Scientist: Which surface of the target does this nanobody cover? The target is a bacterial DUF985 domain-containing protein.

Target sequence: MSQHGQPAEIAELICRLDLQPHPEGGYFRELFRSSQPVFSSRVQADRAAMTHIYFLLATGQHSRFHQVAHEELWHFYAGDPLHLLLFDGQQLHSHRLDGERNHCLLVPAGYFQAAETTGRYSLVGCTVAPGFDFADFRFLADQPASAARLRQLTDDGERFL

Starting nanobody: EVQLVESGGGLVQAGGSLRLSCAASGFTVSDYRMDWYRQAPGKQRVVVASIFTDGITMYSNSVKGRFTISRDNAKNTVYLQMNSLKPEDTAVYYCAAIESDSSPRGDQYWGQGTQVTVSS

Predicted structure:
């Protein structure tokens, strides 16, 4: 039972939810973008008040270390537990997101974040407020001093760069 | 000295195409995230396309499928191919380099902009 349809299950989920590849890794679809603007002093620009996406990671996929400027709330929806890594520029923290106890996690503004599923797939929601704009998106790999710091803290971080 | 020089703007009828160029000097374009922004009259400057150091691209929803960002490392130049142009694409277009956290030159470098006008 569980061995049948595993690749078809993921492909069917991607199709049913109309997911597209994300540059960070995994698959996504934007579900909501507020029409109401707010001014963000952090980026000195207007942004949507809030954005929300589906985000899917399958076995062997990674969400690469990135930052989005604003706060991001991860919500567990379905699948296997998700391993979420947070890097504040100095220290690396590991967190678990699942359907039992750890249903959501806030990523503080400006933190780098990376993720992988612990099993076949993890489906989550990601809310950013003020909303996501790719002008604010940065890969850790493009920030040499910060990437070097991560490499000093762990040998295993390279796969998320 | 770091410089970004945009060219290729002009007047075009709706449905037409333009190719913008951004010639860079003082740095290597493949070492930086390179963006195209635009600013319509009375509006804030907004990003429409980005190319990351590893070649991954991102686009705003308003231009996805119509615009293509690319770079030519041998010429140290970034391009924006704009197809199926609409009057709402009328703006001044700016090339920008997004500085790494180790650069002494600040967070962003900007060109002077090139005007694109799309007539209906």
């Amino acid at each position: 039972m569980s061995q049948h349809g595993q690749p078809a299950e993921i492909a069917e989920l991607i199709c049913r939810l109309d997911l597209q590849p994300h540059p960070e890794g995994g698959y996504f679809r934007e579900l909501f973008r507020s029409s109401q603007p707010v001014f963000s002093s952090r980026v000195q620009a207007d942004r949507a008040a809030m954005t929300h996406i589906y985000f899917l990671l399958a076995t062997g996929q990674h969400s690469r270390f990135h930052q989005v400027a604003h706060e991001e709330l991860w919500h567990f929806y379905a699948g296997d537990p998700l391993h979420l890594l947070l890097f504040d520029g100095q220290q690396l923290h590991s967190h678990r997101l699942d359907g039992e106890r750890n249903h959501c996690l806030l990523v503080p503004a400006g933190y780098f974040q990376a993720a992988e599923t612990t099993g076949r797939y993890s489906l989550v929601g990601c809310t950013v407020a003020p909303g996501f704009d790719f002008a604010d998106f940065r890969f850790l790999a493009d920030q040499p001093a910060s990437a070097a710091r991560l490499r000093q803290l762990t040998d295993d971080g390279e796969r998320f760069l | 000295e770091v410089q970004l020089v945009e060219s290729g703007g002009g007047l075009v009828q709706a449905g037409g195409s333009l190719r913008l160029s951004c010639a860079a000097s003082g740095f290597t374009v493949s070492d930086y995230r390179m963006d195209w922004y635009r600013q319509a009259p009375g509006k804030q400057r907004v990003v429409v396309a980005s190319i990351f150091t590893d070649g991954i691209t991102m686009y705003s929803n308003s231009v996805k499928g119509r615009f293509t960002i690319s770079r030519d490392n041998a010429k140290n130049t970034v391009y924006l191919q704009m197809n199926s142009l609409k009057p709402e694409d009328t703006a001044v277009y700016y090339c920008a380099a997004i500085e790494s956290d180790s650069s002494p030159r600040g967070d962003q470098y900007w060109g002077q902009g090139t005007q694109v006008t799309v007539s209906s």

Colleague: It covers a patch of loops and helices around target Phe134, Phe137 and Phe139, bordered by Pro23, Arg64, Arg138 and Asp142. Numbering runs sequentially along each chain, without an antibody scheme. Every structure and outcome here is computed, not measured.

Scientist: Does the I98L+R105G variant gain or lose affinity?

Colleague: It gains predicted affinity and becomes the incumbent, the design that further mutations build on. In the binder's CDR3, Leu98 packs against target Arg138, which isoleucine only grazes. Binder Arg105 has no steady contact, whereas glycine brushes target Arg42, Val43 and Arg138. Binder Pro104 also settles against target Gln67, Ala69 and Arg138. Removing positive charge near arginines may help, but neither mutation is isolated.

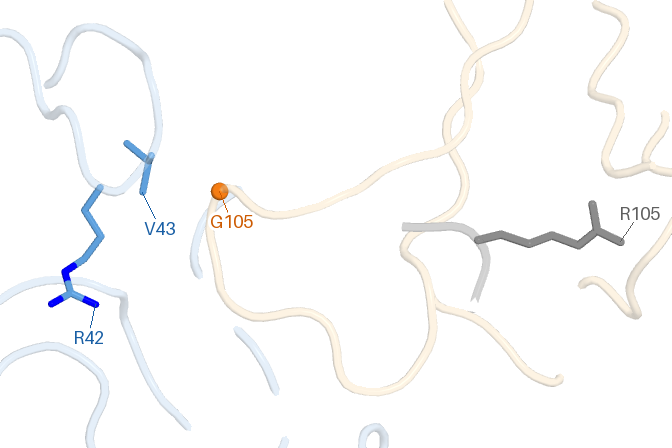
R105G near target Arg42 and Val43, with the old binder laid onto the new pose, the old side chain gray, the new orange and target residues blue. Here and below, any dashes link polar atoms that lie close in one sampled model; only those that persist from model to model count as bonds in the text.

Scientist: After R33E+Y59I, does binding go down?

Colleague: Yes, predicted binding drops sharply, and no reliable pose emerges. In the incumbent, Arg33 hydrogen-bonds to the backbone of target Phe134 and Phe137 and rests on Ala135, while binder Tyr59 only grazes Phe134. Glutamate cannot donate those bonds, which may outweigh any attraction to target Arg138.

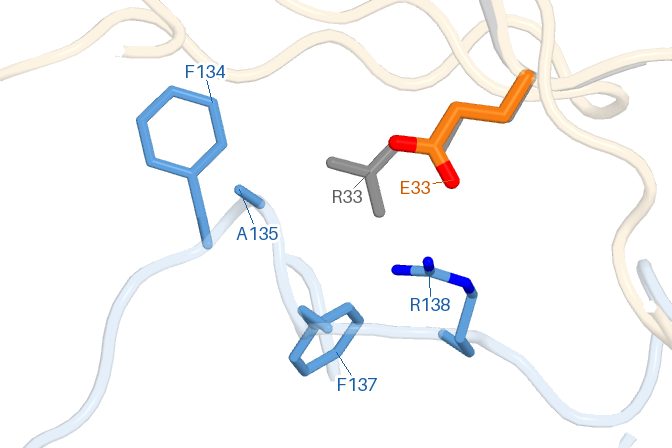
R33E laid onto the earlier pose, with target Phe134, Ala135, Phe137 and Arg138.

Scientist: Which direction does affinity move with L98R?

Colleague: Steeply downward in the prediction, with no dependable pose. Binder Leu98 lies against target Arg138, so an arginine there probably brings like charges together.

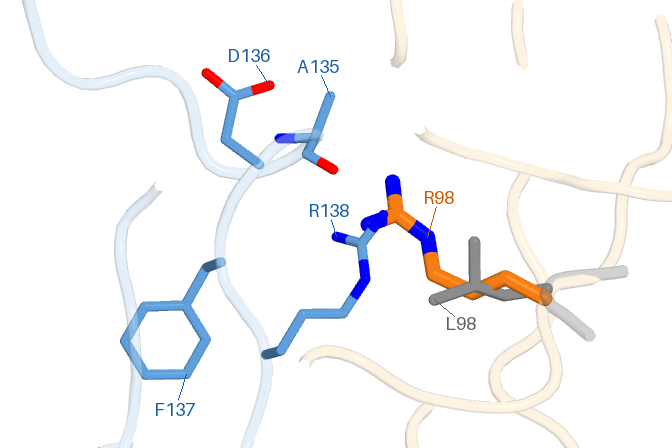
L98R laid onto the earlier pose, with target Ala135 through Arg138.

Scientist: Would F52R+G105I help or hurt the interaction?

Colleague: It is predicted to hurt badly, leaving the binder's placement uncertain. Binder Phe52 sits on target Phe137 and Phe139, a greasy site for a charged replacement. Isoleucine might also crowd target Arg42, Val43 and Arg138, which binder Gly105 just reaches.

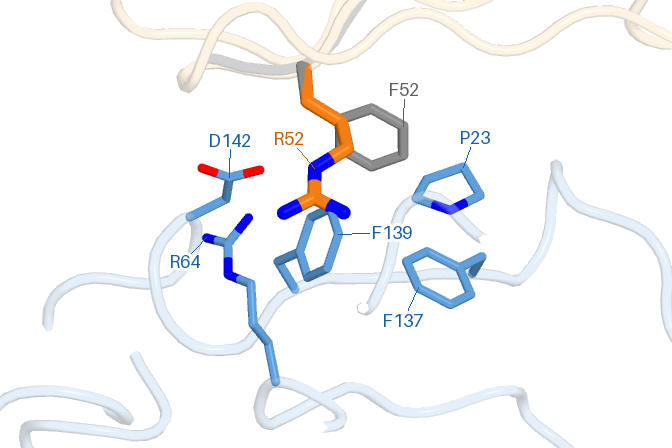
F52R laid onto the earlier pose, with target Arg64, Phe137 and Phe139.

Scientist: Should I56P+Y59R be considered a gain-of-binding variant?

Colleague: No, modelled binding is about level, so the incumbent stays. Binder Ile56 contacts target Pro23 and Phe139, and proline keeps only Pro23. Binder Arg59 skims target Phe134 as tyrosine does, and binder Met58 picks up target Phe132. A compact nonpolar replacement for Ile56 seems tolerable.

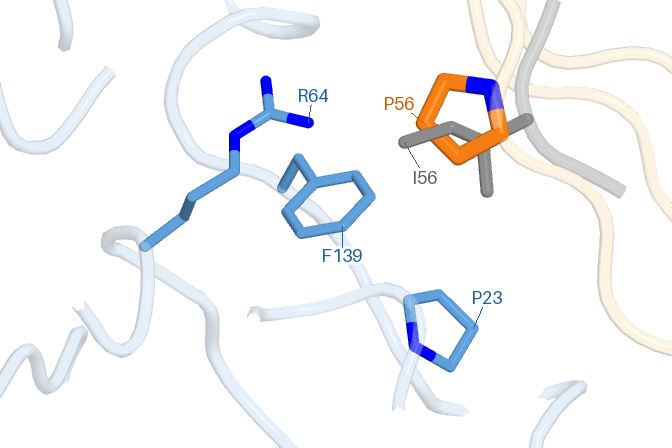
I56P with target Pro23, Arg64 and Phe139.

Scientist: Characterise the effect of I56G+G105R on binding.

Colleague: Very unfavourable: predicted binding suffers, and no convincing pose forms. Glycine removes the side chain that meets target Pro23 and Phe139, while binder Arg105 returns where glycine lies near target Arg42 and Arg138. Lost packing and repulsion could both contribute.

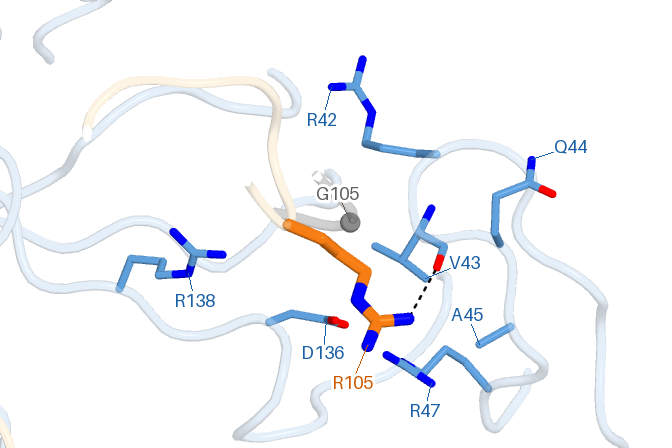
G105R with target Arg42, Val43, Arg47 and Arg138.

Scientist: Tell me whether Q108R gains or loses affinity.

Colleague: It gains computed affinity and is the new incumbent. Binder Gln108 has no stable partner, but the longer arginine donates a hydrogen bond to the backbone of target Ala135. Target Arg138 now bonds to the backbone of binder Glu99 and to both the backbone and side chain of binder Ser102, and no longer sits close to binder Arg33. Binder Pro104 loses its packing on target Gln67 and Ala69. The new anchor may help seat CDR3.

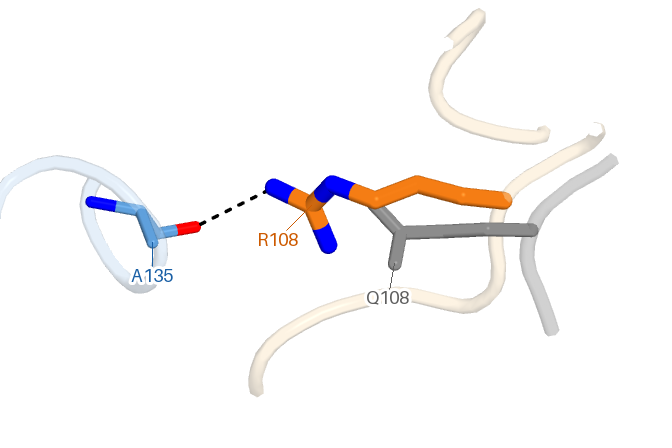
Q108R with target Ala135.

Scientist: Does binding fall after T53K+M58L?

Colleague: Yes, it is predicted to fall. Binder Lys53 still touches target Asp142 but lacks threonine's hydrogen bond. Binder Leu58 keeps methionine's contacts with target Pro23 and Phe134 but misses Phe137. Binder Arg33 also leaves target Ala135. These losses apparently outweigh binder Pro104 regaining target Gln67 and Ala69.

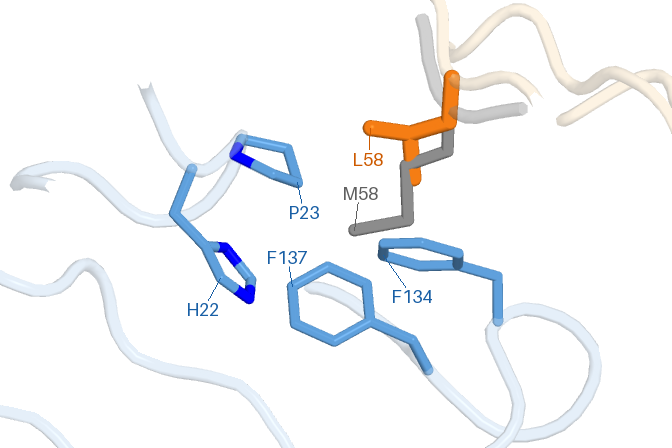
M58L with target His22, Pro23, Phe134 and Phe137.

Scientist: Which way does affinity move with I56Y?

Colleague: Far downward, by prediction, with no trustworthy pose. The incumbent's Ile56 nestles against target Pro23, and a tyrosine ring is perhaps too large for that space.

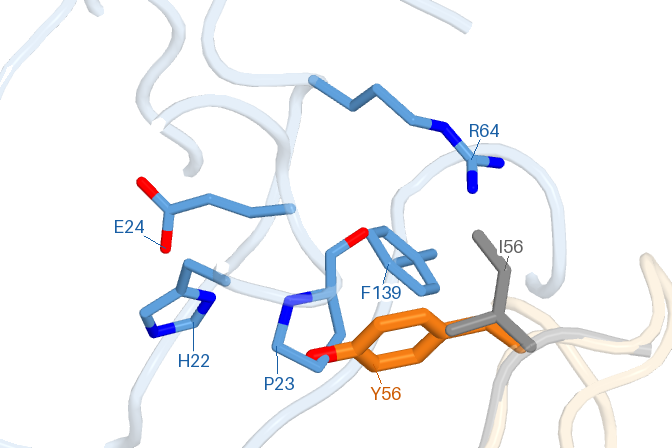
I56Y laid onto the earlier pose, with target Pro23, Arg64 and Phe139.

Scientist: Would I56Q+D101F help or hurt?

Colleague: It hurts modelled binding greatly, and the pose shifts. Binder Gln56 only skims target Pro23 and Arg64, where isoleucine packs on Pro23. Binder Asp101 rests on target Gln143 and Ala145 and bonds to the latter's backbone, whereas phenylalanine moves to target Gln67, Ala69 and Arg138. Binder Arg33, Gln44 and Ser102 also lose contacts, so the new packing seems a poor trade.

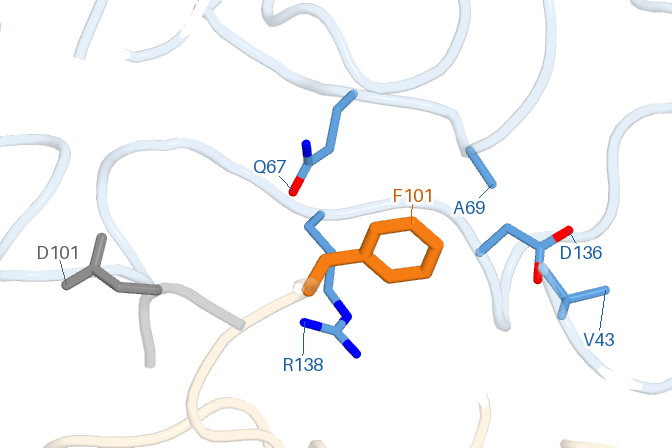
D101F with target Gln67, Ala69 and Arg138, the old binder laid onto the new pose.

Scientist: Does S100A+P104S count as a gain-of-binding variant?

Colleague: Yes, it gains predicted binding and takes over as incumbent. Before and after, binder position 100 lightly touches target Arg138, Asp142 and Pro144, and binder position 104 grazes target Arg42 and Ala69. The contacts do not explain this round.

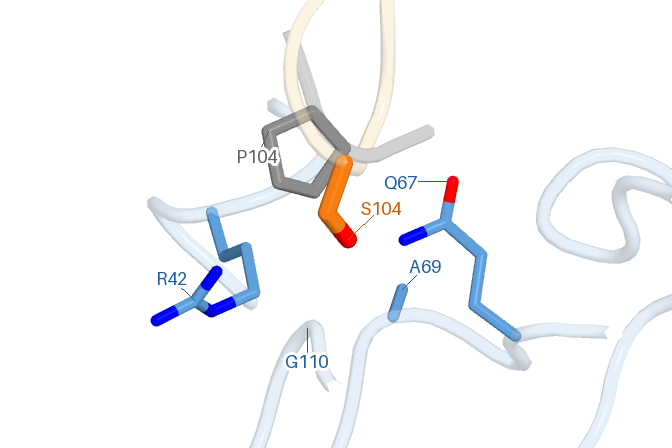
P104S with target Arg42, Gln67, Ala69 and Gly110.

Scientist: How would you characterise the effect of S50Y?

Colleague: Strongly unfavourable for computed binding, with no credible pose. The binder's small Ser50 already lies against target Phe134, so tyrosine probably has no room.

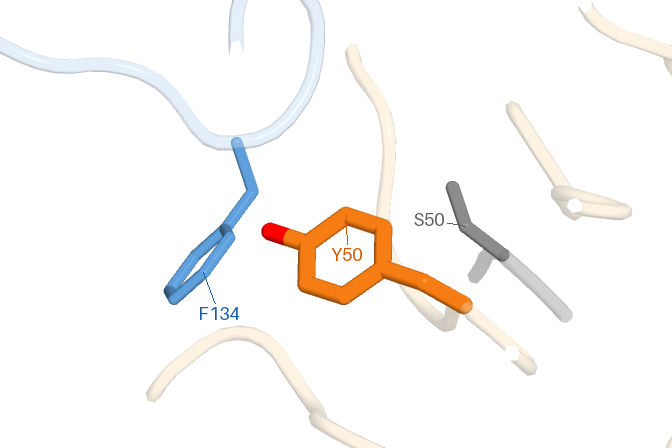
S50Y with target Phe134.

Scientist: Does D101Q+S103Q gain or lose affinity?

Colleague: It loses predicted affinity. Binder Asp101 packs against target Gln143 and Ala145 and bonds to the backbone of Ala145 and Ser146, while glutamine merely brushes target Pro144. Binder position 103 loses its backbone bond to target Arg138, and binder Ser102 loses its bond there too. A short carboxylate may suit the start of that target helix, though either mutation could be responsible.

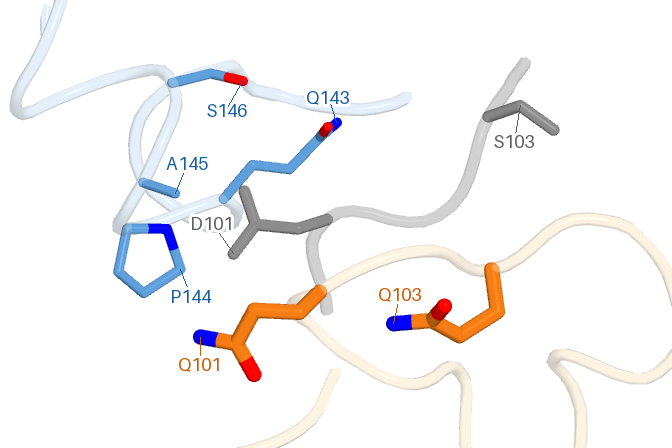
D101Q+S103Q with target Gln143, Pro144, Ala145 and Ser146.

Scientist: With F52L, does binding go down?

Colleague: Yes, modelled binding declines. Leucine keeps target Phe139 but loses Phe137. Binder Ile56 also comes off target Pro23, and binder Ser102 loses its bond to target Arg138. Hydrophobicity alone seems insufficient, as the broader aromatic ring spans both phenylalanines.

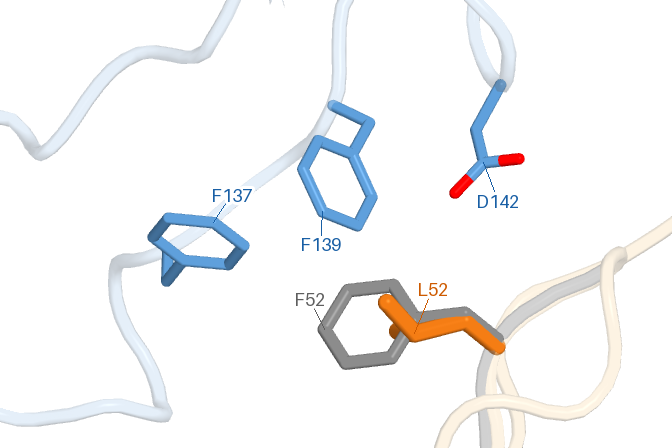
F52L with target Phe137, Phe139 and Asp142.

Scientist: In which direction does I56E+R108P move affinity?

Colleague: Sharply downward in the prediction, without a settled pose. Glutamate puts charge where binder Ile56 meets the nonpolar target Pro23 and Phe139, and proline cannot make binder Arg108's bond to target Ala135. Either could account for the drop.

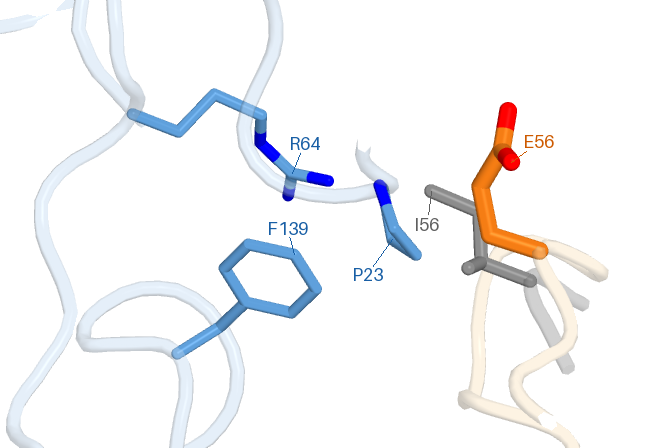
I56E with target Pro23, Arg64 and Phe139.

Scientist: Would R33S+S102E help or hurt the interaction?

Colleague: It is expected to hurt severely, and the pose is unresolved. Serine is probably too short to replace binder Arg33's bonds to the backbone of target Phe134 and Phe137. Binder Ser102's bond to target Arg138 is also at stake, so the cause cannot be separated.

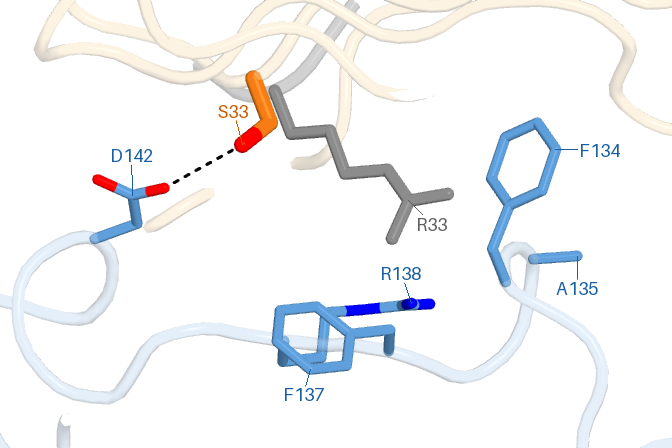
R33S with target Phe134, Ala135, Phe137 and Arg138.

Scientist: Is I56G+D101S a gain-of-binding variant?

Colleague: No, it loses much predicted binding. Neither new residue holds a steady contact, giving up target Pro23 and Phe139 at one site and Gln143, Ala145 and Ser146 at the other. Binder Met58 trades target Phe137 for Phe132, and binder Arg33 and Ser102 lose contacts. A new bond from binder Asn61 to target Glu30 evidently does not compensate.

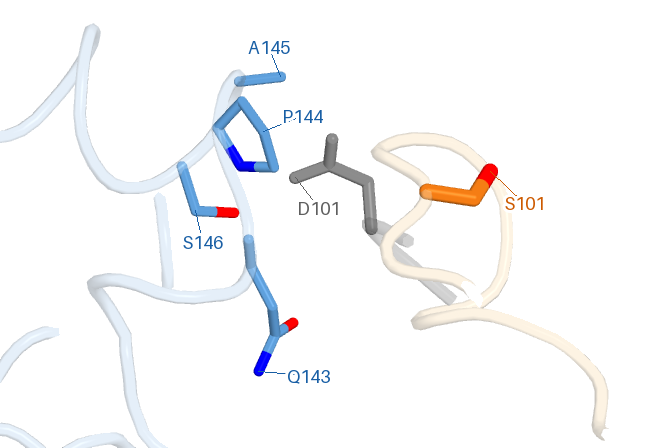
D101S with target Gln143, Pro144, Ala145 and Ser146.

Scientist: Characterise the effect of M58W+D101T.

Colleague: Unfavourable: computed binding suffers. Binder Trp58 retains target Pro23 and Phe134 but loses Phe137, and binder Thr101 holds none of aspartate's contacts. Binder Arg33, Ser50 and Ile56 also lose packing, possibly because the bulky ring disturbs the fit.

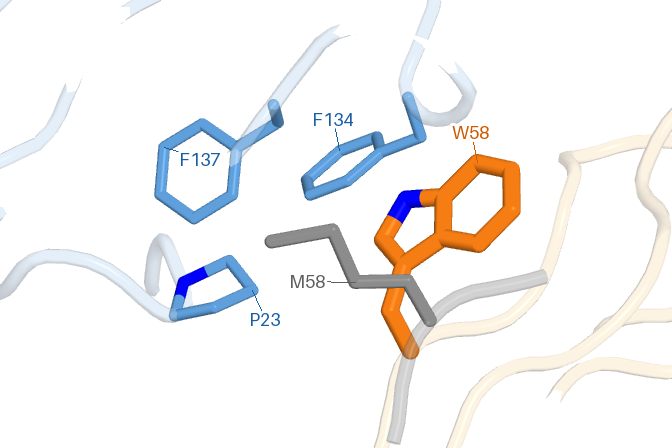
M58W with target Pro23, Phe134 and Phe137.

Scientist: Which design is best overall?

Colleague: The incumbent carrying I98L+S100A+P104S+R105G+Q108R. Its predicted binding is far better than the start's, and its modelled interface is moderately confident.

Final nanobody: EVQLVESGGGLVQAGGSLRLSCAASGFTVSDYRMDWYRQAPGKQRVVVASIFTDGITMYSNSVKGRFTISRDNAKNTVYLQMNSLKPEDTAVYYCAALEADSSSGGDRYWGQGTQVTVSS

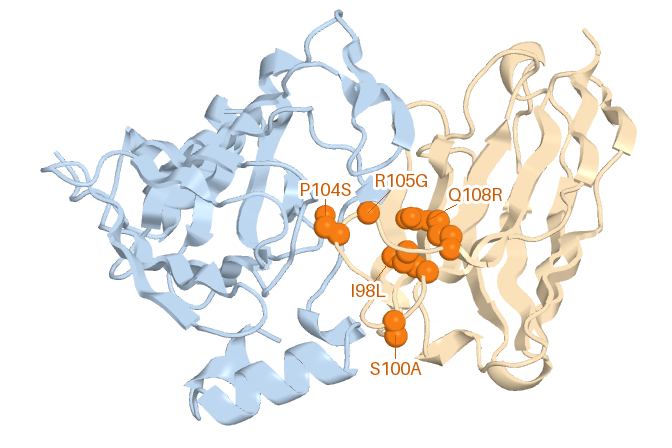
The final complex, with the target pale blue, the binder pale orange and side chains that differ from the start as orange spheres.

Scientist: What does this target want from a binder?

Colleague: The predictions favour a close fit around the target's phenylalanines. On the binder, that means an aromatic Phe52, a small Ser50, a flexible Met58 and a compact nonpolar residue at 56, with Leu98 against target Arg138.

Around that core they favour hydrogen bonds: binder Arg33, Asp101 and Arg108 to the target's backbone, binder Thr53 to target Asp142, and binder Ser102 and the nearby CDR3 backbone to target Arg138. Single mutations support the preferences at binder positions 50, 52, 56, 98 and 108. The rest, including Ala100, Ser104 and Gly105, depend on paired changes.

The predictions disfavour tyrosine's bulk at binder positions 50 and 56 and positive charge at 98. Less certainly, they also argue against charge at 52, glycine or polar residues at 56, large side chains at 105, and giving up the backbone bonds made by Arg33 or Asp101.